Nanobody edits against a Neobacillus PAS domain S-box protein

The target is a PAS domain S-box protein from Neobacillus, possibly just one domain of it. Its binding site is mostly helical, with neighboring loops and a short stretch of strand, and mixes nonpolar and charged side chains.

Target sequence: MVSNIGQARIKKRELLEVFIKEFTKNNNSLLESQDSIFVIEFNGYLIFLNQTCTSLSGYTAEEAQTLSFLKLVSLDDIDKVYNHFLKTVEGNIQCFDCEIINKNGQRIEIHITKTPIIVDGEFVGVLAKANNQSKR

Starting nanobody (VHH, 118 residues): QVQLQESGGGLVQAGGSLRLSCAASGTIFEPVFMGWYRQAPGKEREFVATIDDEGDTYYADSVKGRFTISRDNAKNTVYLQMNSLKPEDTAVYYCAVLEGVPYARVYWGQGTQVTVSS

Backbone model:
């Protein structure tokens, strides 16, 4: 039995999947760039990662289905990153620096821009672009 | 609309324990994050802990190892078990809930006082 809550969640997920499909179709050069591109679902979980992001983070697209974005964040930066996520949910673009820890345990400094994905007036997810400051 | 009701605050001696509860009433479709912030007099409100809808937990460094967050989805309730309390934990504790559907909204409780005497 699917509740009204379950149907609202399914609809929101479908709107996000349509966005990702159109985004990937129309942004090939950005997706092949040296920037990590990823999408955070409305519940905080990773749903899309480009090749640069999988290489930097060490997680495959399949592994990402079990990851909240906060799992990659160093303990010292959890509060900063979570507060920026809440502001992004409220519709505000957020730019900040933080430290992530990749699958191999390496600490990586990133500069990240989080942009709310709004479809039909509803927040459905976050589009994120991150660059590795350690390569600069 | 959505009302958040904190309980469980009070006065406790250093080294003691308290358990905070925050129950959501009204229509909440599916809380994504449920969490706690605190504010001491003269200070900015600071993050304490949050728990997501899959049960993963995240803590501020200052409380890690002493505080445990949990949730009961059937009751739309989040808990904060506070052990090994220090005078520095004295603050008003606020419940915060991110609802993901139908609208992404952050809701705040009214706060409950926790006072830890030395």
């Amino acid at each position: 039995m699917v509740s009204n809550i379950g149907q609202a969640r399914i609809k929101k997920r479908e709107l996000l999947e349509v966005f990702i499909k159109e985004f990937t179709k129309n942004n090939n050069s950005l997706l092949e760039s040296q920037d990590s591109i990823f999408v955070i679902e409305f519940n905080g979980y990773l749903i899309f990662l480009n090749q640069t992001c999988t290489s930097l983070s060490g997680y495959t697209a399949e592994e990402a289905q079990t990851l909240s974005f906060l799992k990659l964040v160093s303990l010292d930066d959890i509060d900063k990153v979570y507060n920026h996520f809440l502001k992004t949910v409220e519709g505000n673009i957020q730019c900040f620096d933080c430290e992530i820890i990749n699958k191999n345990g390496q600490r990586i400094e990133i500069h990240i821009t989080k942009t709310p994905i709004i479809v039909d007036g509803e927040f459905v997810g976050v589009l994120a672009k991150a660059n590795n400051q350690s390569k600069r | 609309q959505v009302q958040l009701q904190e309980s469980g605050g009070g006065l406790v001696q250093a080294g003691g324990s308290l358990r905070l509860s925050c129950a959501a009433s009204g229509t909440i479709f599916e809380p994504v994050f449920m969490g706690w912030y605190r504010q001491a007099p003269g200070k900015e409100r600071e993050f304490v802990a949050t728990i997501d809808d899959e049960g993963d937990t995240y803590y501020a460094d200052s409380v890690k190892g002493r505080f445990t967050i949990s949730r009961d989805n059937a009751k739309n309730t989040v808990y904060l078990q506070m052990n090994s309390l220090k005078p520095e934990d004295t603050a008003v504790y606020y419940c915060a809930v991110l609802e993901g559907v139908p609208y992404a909204r952050v809701y705040w409780g009214q706060g409950t006082q926790v006072t830890v005497s030395s």

All structures and binding outcomes here come from computation, not experiment. Numbering is sequential along each chain, with no antibody scheme. Target residues are labelled as such, and all others belong to the binder.

At the start, CDR1 and CDR3 lie against the helix carrying target I5, R9 and K12, while F33, F47 and Y58 cover the patch around target L70, I78 and Y82. Each design is built on the running best, initially this starting nanobody, and compared with it.

1. P102R+V106T ranks far lower. In the running best's CDR3, the P102 backbone hydrogen-bonds to target K12, and V106 grazes target L86 and E90. The variant cannot be placed reliably, so contacts do not explain the drop, and both edits are discarded.

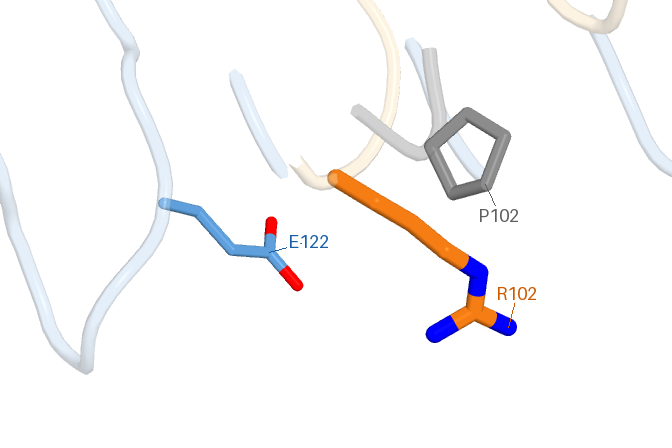
P102R near target E122, with the old side chain in gray, the new one in orange and the target in blue. In every panel, a dashed line is a polar contact in that particular model; some don't hold up in repeat predictions, and the text doesn't count them.

2. D53Y+G100L is less likely to bind, by the model. In CDR2, tyrosine gives up the D53 salt bridge to target R9 and finds no steady partner. In CDR3, L100 reaches target F42 but loses the backbone hydrogen bond to target K12, and Y103 leaves target E122. The lost polar contacts plausibly outweigh the new nonpolar one. The running best stays.

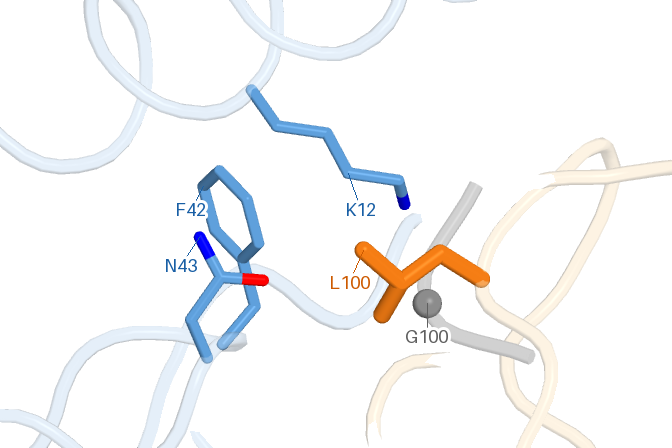
G100L with target K12, F42 and N43.

3. D52Y+Y58F ranks far lower and is dropped. Within CDR2, D52 lightly touches target Y45 and S68, while Y58 rests against target L70 and I78. Crowding at 52 or the missing hydroxyl at 58 could be responsible, but there is no dependable pose to decide from.

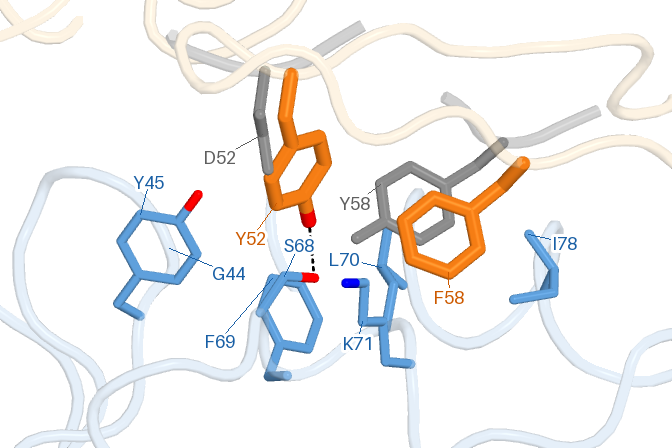
D52Y and Y58F among target Y45, S68, L70, K71 and I78.

4. Y59N+P102L ranks about level with the running best. CDR2 position 59 loses only a faint contact with target I78. L102 meets target A8, and the backbone hydrogen bond to target K12 shifts from 102 to V101. I28 gains target I5 and L98 gains target L86, while packing fades between V101 and target K12 and between Y103 and target E122. These changes appear to cancel, and neither edit is kept.

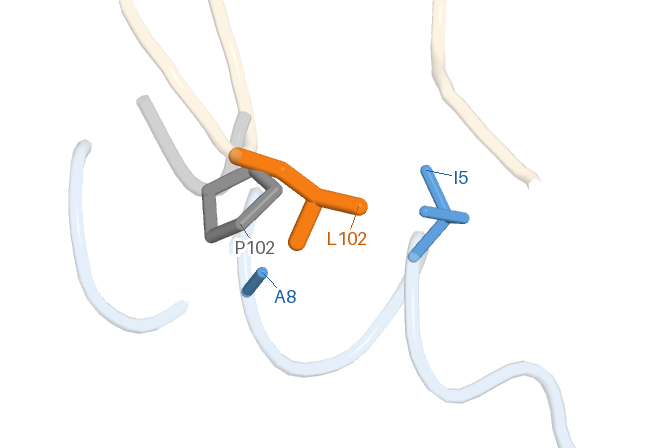
P102L beside target I5 and A8.

5. With V32M+D53H, the design ranks lower. The longer M32 in CDR1 keeps target N43 and adds target F42. H53 settles against target N43 and Y45, abandoning the salt bridge to target R9. F33 also loses target F85, and Y103 loses target E122. As in design 2, removing the charge at 53 is a likely cost, though it is not isolated. Both edits are left behind.

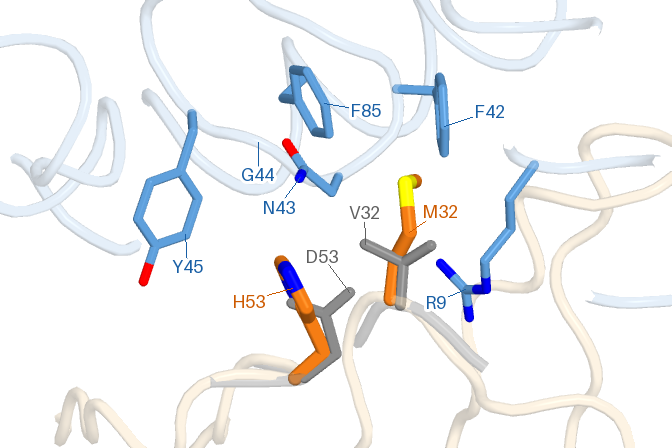
V32M and D53H with target R9, F42, N43, Y45 and F85.

6. F29V+A104I is far less likely to bind, by the model. The pair shrinks a CDR1 ring lying on target I5 and enlarges a CDR3 methyl group lying on target F123. Either could upset the fit, but the variant's placement is too uncertain to tell. The running best is unchanged.

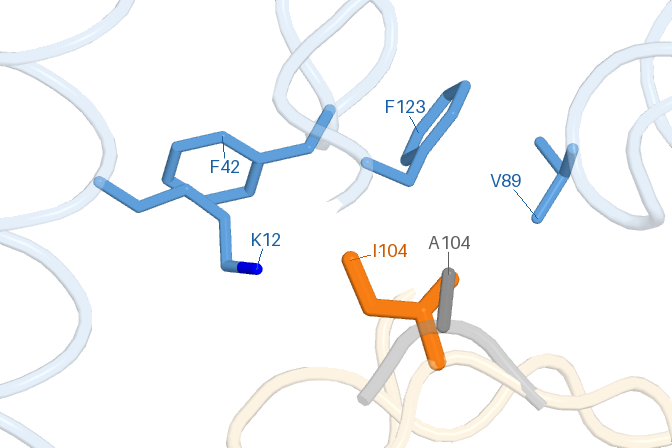
A104I amid target K12, F42, V89 and F123.

7. F29Y+G100L ranks lower and is set aside. It adds a hydroxyl beside the nonpolar target I5 and a bulky side chain where the G100 backbone bonds to target K12. No trustworthy pose emerges. Leucine also appears in the decline of design 2, which makes it a suspect without proving it the cause.

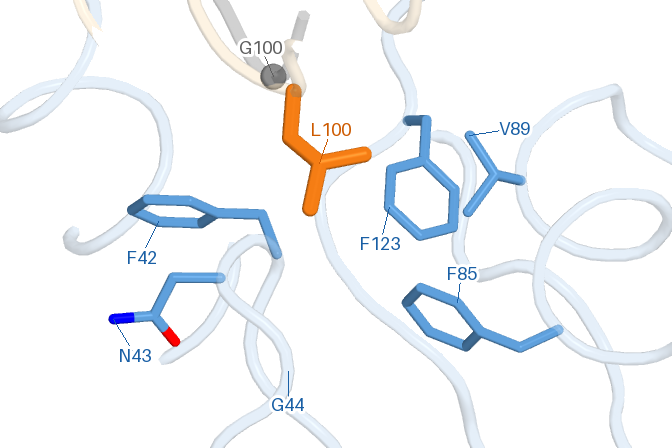
G100L with target F42, N43, F85, V89 and F123.

8. For F33Y+Y58F, the rank is far lower. F33 in CDR1 sits among target L70, Y82 and F85, where an added hydroxyl might be costly to bury. Y58F, however, is shared with design 3 and may account for the fall itself. Without a reliable pose the question stays open, and neither edit is retained.

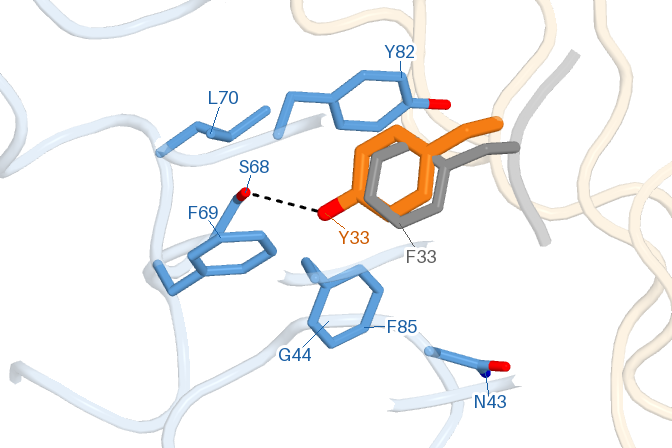
F33Y surrounded by target N43, G44, L70, Y82 and F85.

9. F29Y+V101G ranks far below the running best, which stays. Besides making the ring on target I5 more polar, it removes the CDR3 side chain that lies against target A8 and K12. The model cannot settle on a placement, so the loss has no explanation in contacts.

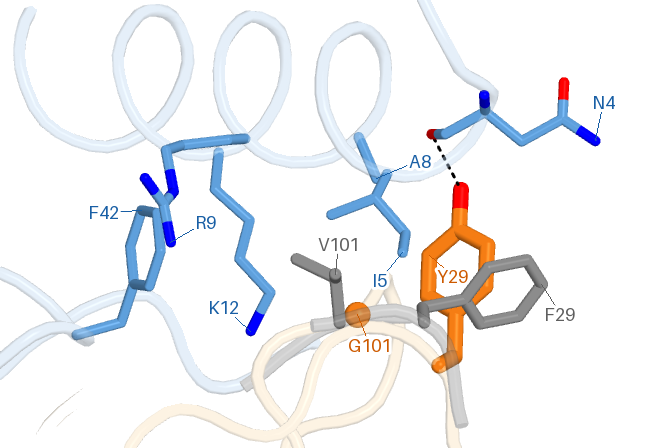
F29Y and V101G near target N4, I5, A8, R9 and K12.

10. E30Q+Y58L is, by the model, far less likely to bind. Glutamine cannot reproduce the salt bridge from E30 in CDR1 to target R9, and leucine lacks the broad ring that covers target L70 and I78. Both losses may matter, although no firm pose confirms either. The pair is rejected.

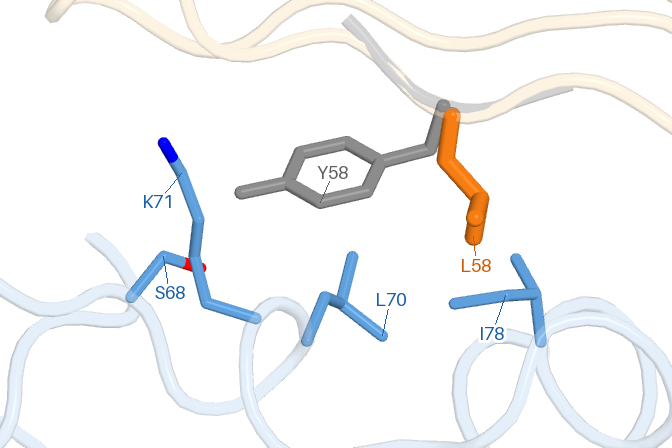
Y58L laid onto the earlier design's pose, with target S68, L70, K71 and I78.

11. D52L+V106K ranks far lower. Both original residues make only glancing contact, D52 with target Y45 and S68, and V106 with target L86 and E90. Lysine could in principle pair with target E90, but no reliable pose shows this or explains the drop. Nothing is carried forward.

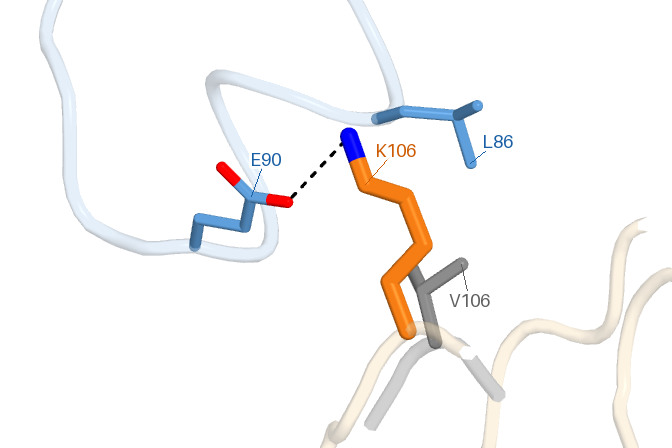
V106K next to target L86 and E90.

12. F29P+Y58A also ranks far lower and is discarded. It removes aromatic rings from two parts of the site, one at target I5 and one at target L70 and I78, and proline constrains the CDR1 backbone. Lost packing is a reasonable guess, but the placement is uncertain.

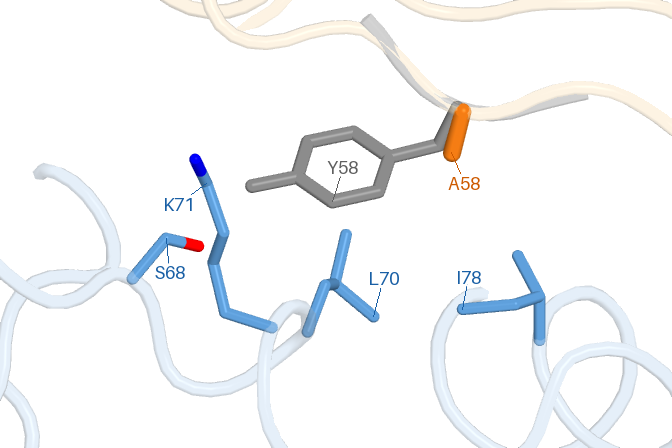
Y58A overlaid on the earlier design's pose, beside target S68, L70, K71 and I78.

13. E54G+G100V ranks far higher and becomes the running best. V100 contacts target F42 while keeping the backbone hydrogen bond to target K12, which leucine lost in design 2. L98 gains target L86. In CDR2, G54 gives up the contact with target Y45, and in CDR3, Y103 leaves target E122. A compact nonpolar side chain seems to suit position 100, though removing the charge and bulk at 54 may also contribute.

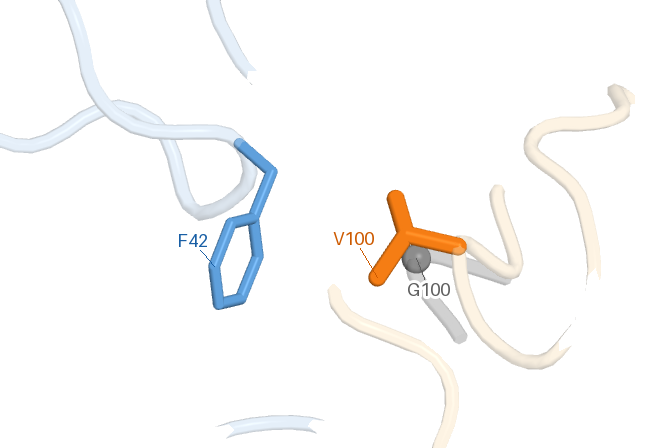
G100V beside target F42.

14. Y58T+L98Q is far less likely to bind, by the model. In the running best, Y58 hydrogen-bonds to target S68 and lies against target L70, K71 and I78, while L98 in CDR3 covers target L86 and V89. Threonine and glutamine probably match these largely nonpolar surfaces poorly, though the variant has no dependable pose. Design 13 stands.

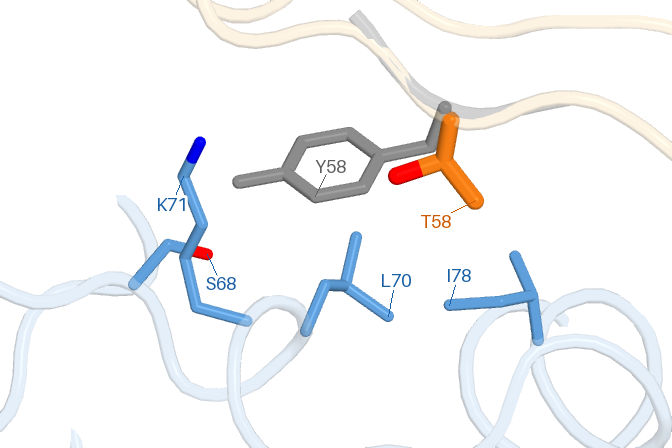
Y58T placed on the earlier design's pose, with target S68, L70, K71 and I78.

15. With E30D+P102R, the design ranks higher, and both edits are carried forward. The shorter D30 preserves the contact with target I5 and the salt bridge to target R9. P102 by now only brushes target K12 and E122, and R102 has no steady partner. The new contacts lie elsewhere: A104 meets target V89, and the V106 backbone hydrogen-bonds to target E90. CDR3 may be seated better, but neither edit can be credited alone.

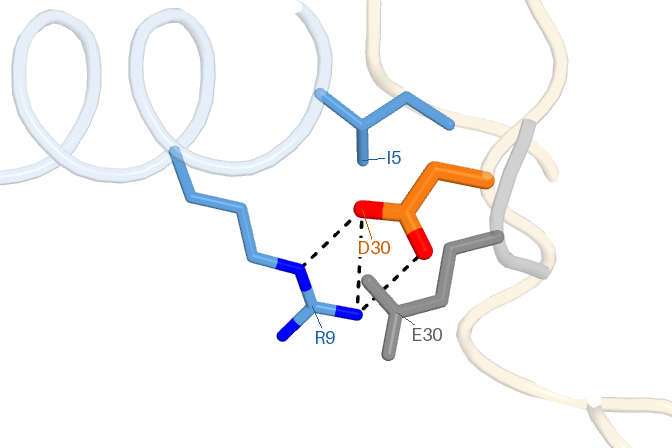
E30D with target I5 and R9.

16. D30W+V32N ranks far lower. W30 still lies against target I5 and R9 but cannot form the salt bridge. N32 turns a packing contact with target N43 into a hydrogen bond, L98 gains target F85, and F33 loses target G44. Together with design 10, this suggests that the charge at 30 matters more than its bulk. Design 15 remains the running best.

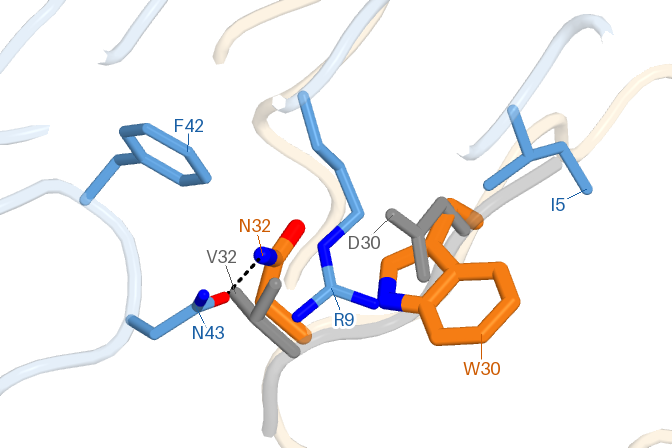
D30W and V32N near target I5, R9, F42 and N43.

17. I28V+Y58L is far less likely to bind, by the model, and is not kept. I28 in CDR1 only skims target I5, whereas Y58 spans target L70, K71 and I78. The variant's pose is unresolved, but the repeated declines on replacing Y58 make that edit the likelier cause.

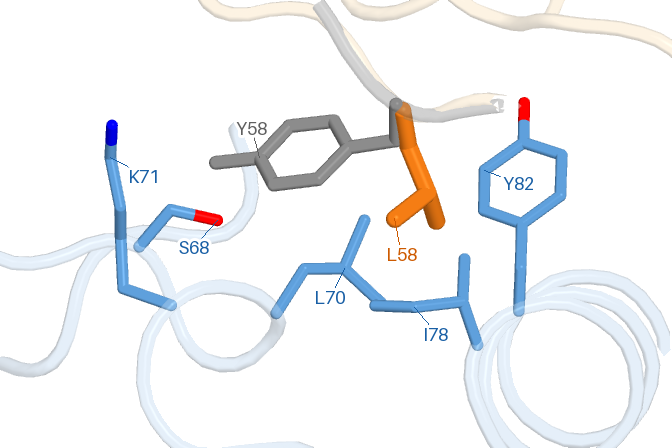
Y58L superimposed on the earlier design's pose, among target S68, L70, K71, I78 and Y82.

18. V101G+V106T ranks higher and takes over as the running best. T106 no longer packs against target L86 and E90 as valine did, but it keeps the backbone hydrogen bond to target E90 and adds one through its hydroxyl. G101 takes over the backbone bond to target K12 from V100, and F29 gains contact with target N4, I5 and A8. The hydroxyl and a more flexible loop may both help.

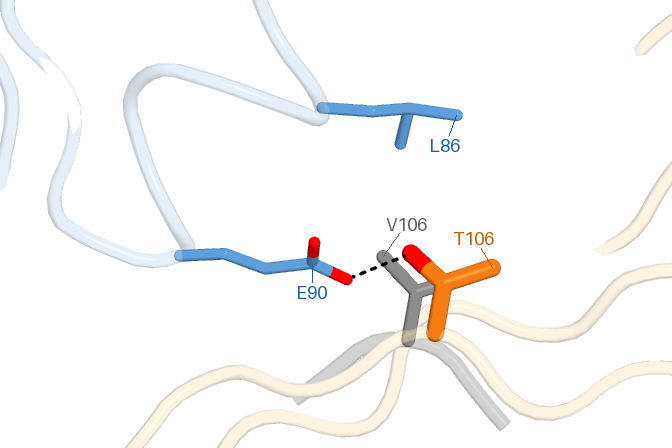
V106T with target L86 and E90.

The overall best is design 18, carrying E30D+E54G+G100V+V101G+P102R+V106T. It ranks far higher than the start, and its interface is predicted with confidence.

Final sequence: QVQLQESGGGLVQAGGSLRLSCAASGTIFDPVFMGWYRQAPGKEREFVATIDDGGDTYYADSVKGRFTISRDNAKNTVYLQMNSLKPEDTAVYYCAVLEVGRYARTYWGQGTQVTVSS

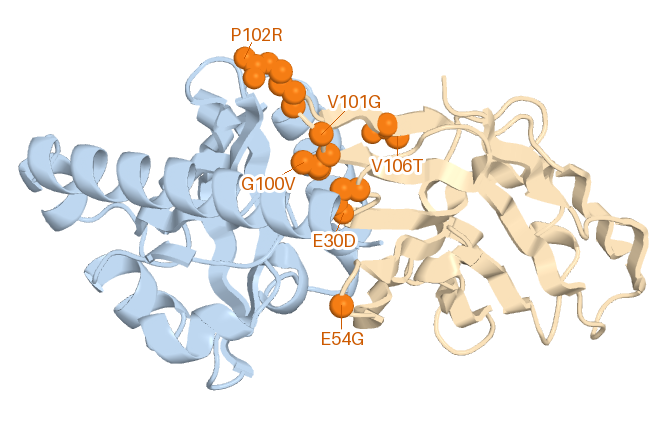
The whole final complex, with the target in pale blue, the binder in pale orange and side chains that differ from the start as orange spheres.

Against this target, the predictions favor an aromatic core: F33 on target L70, Y82 and F85, framework F47 on target I78, D79 and Y82, and Y58 on target L70, K71 and I78. Hydrogen bonds border it, from Y37 to target N83, T50 to target Y82, and D52 and D56 to target Y45. Of these, Y37, F47, T50 and D56 are never edited, so their importance is inferred from structure alone. Acidic side chains at 30 and 53 are favored as partners for target R9.

In CDR3, the predictions favor modest nonpolar side chains: L98 on target L86 and V89, V100 on target K12, F42 and F123, and A104 on target V89 and F123. Polar anchors accompany them, with the G101 backbone bonding to target K12 and T106 to target E90. In the final model, R102 also hydrogen-bonds to the backbone of target D120 and pairs backbone to backbone with target F123.

The predictions disfavor replacing Y58, even with phenylalanine, removing the charge at 30 or 53, and putting a bulky side chain at 52 or leucine at 100. Each of these lessons comes from paired edits, and context matters: P102R, V106T and V101G all appear in designs that rank far lower, yet all belong to the best one.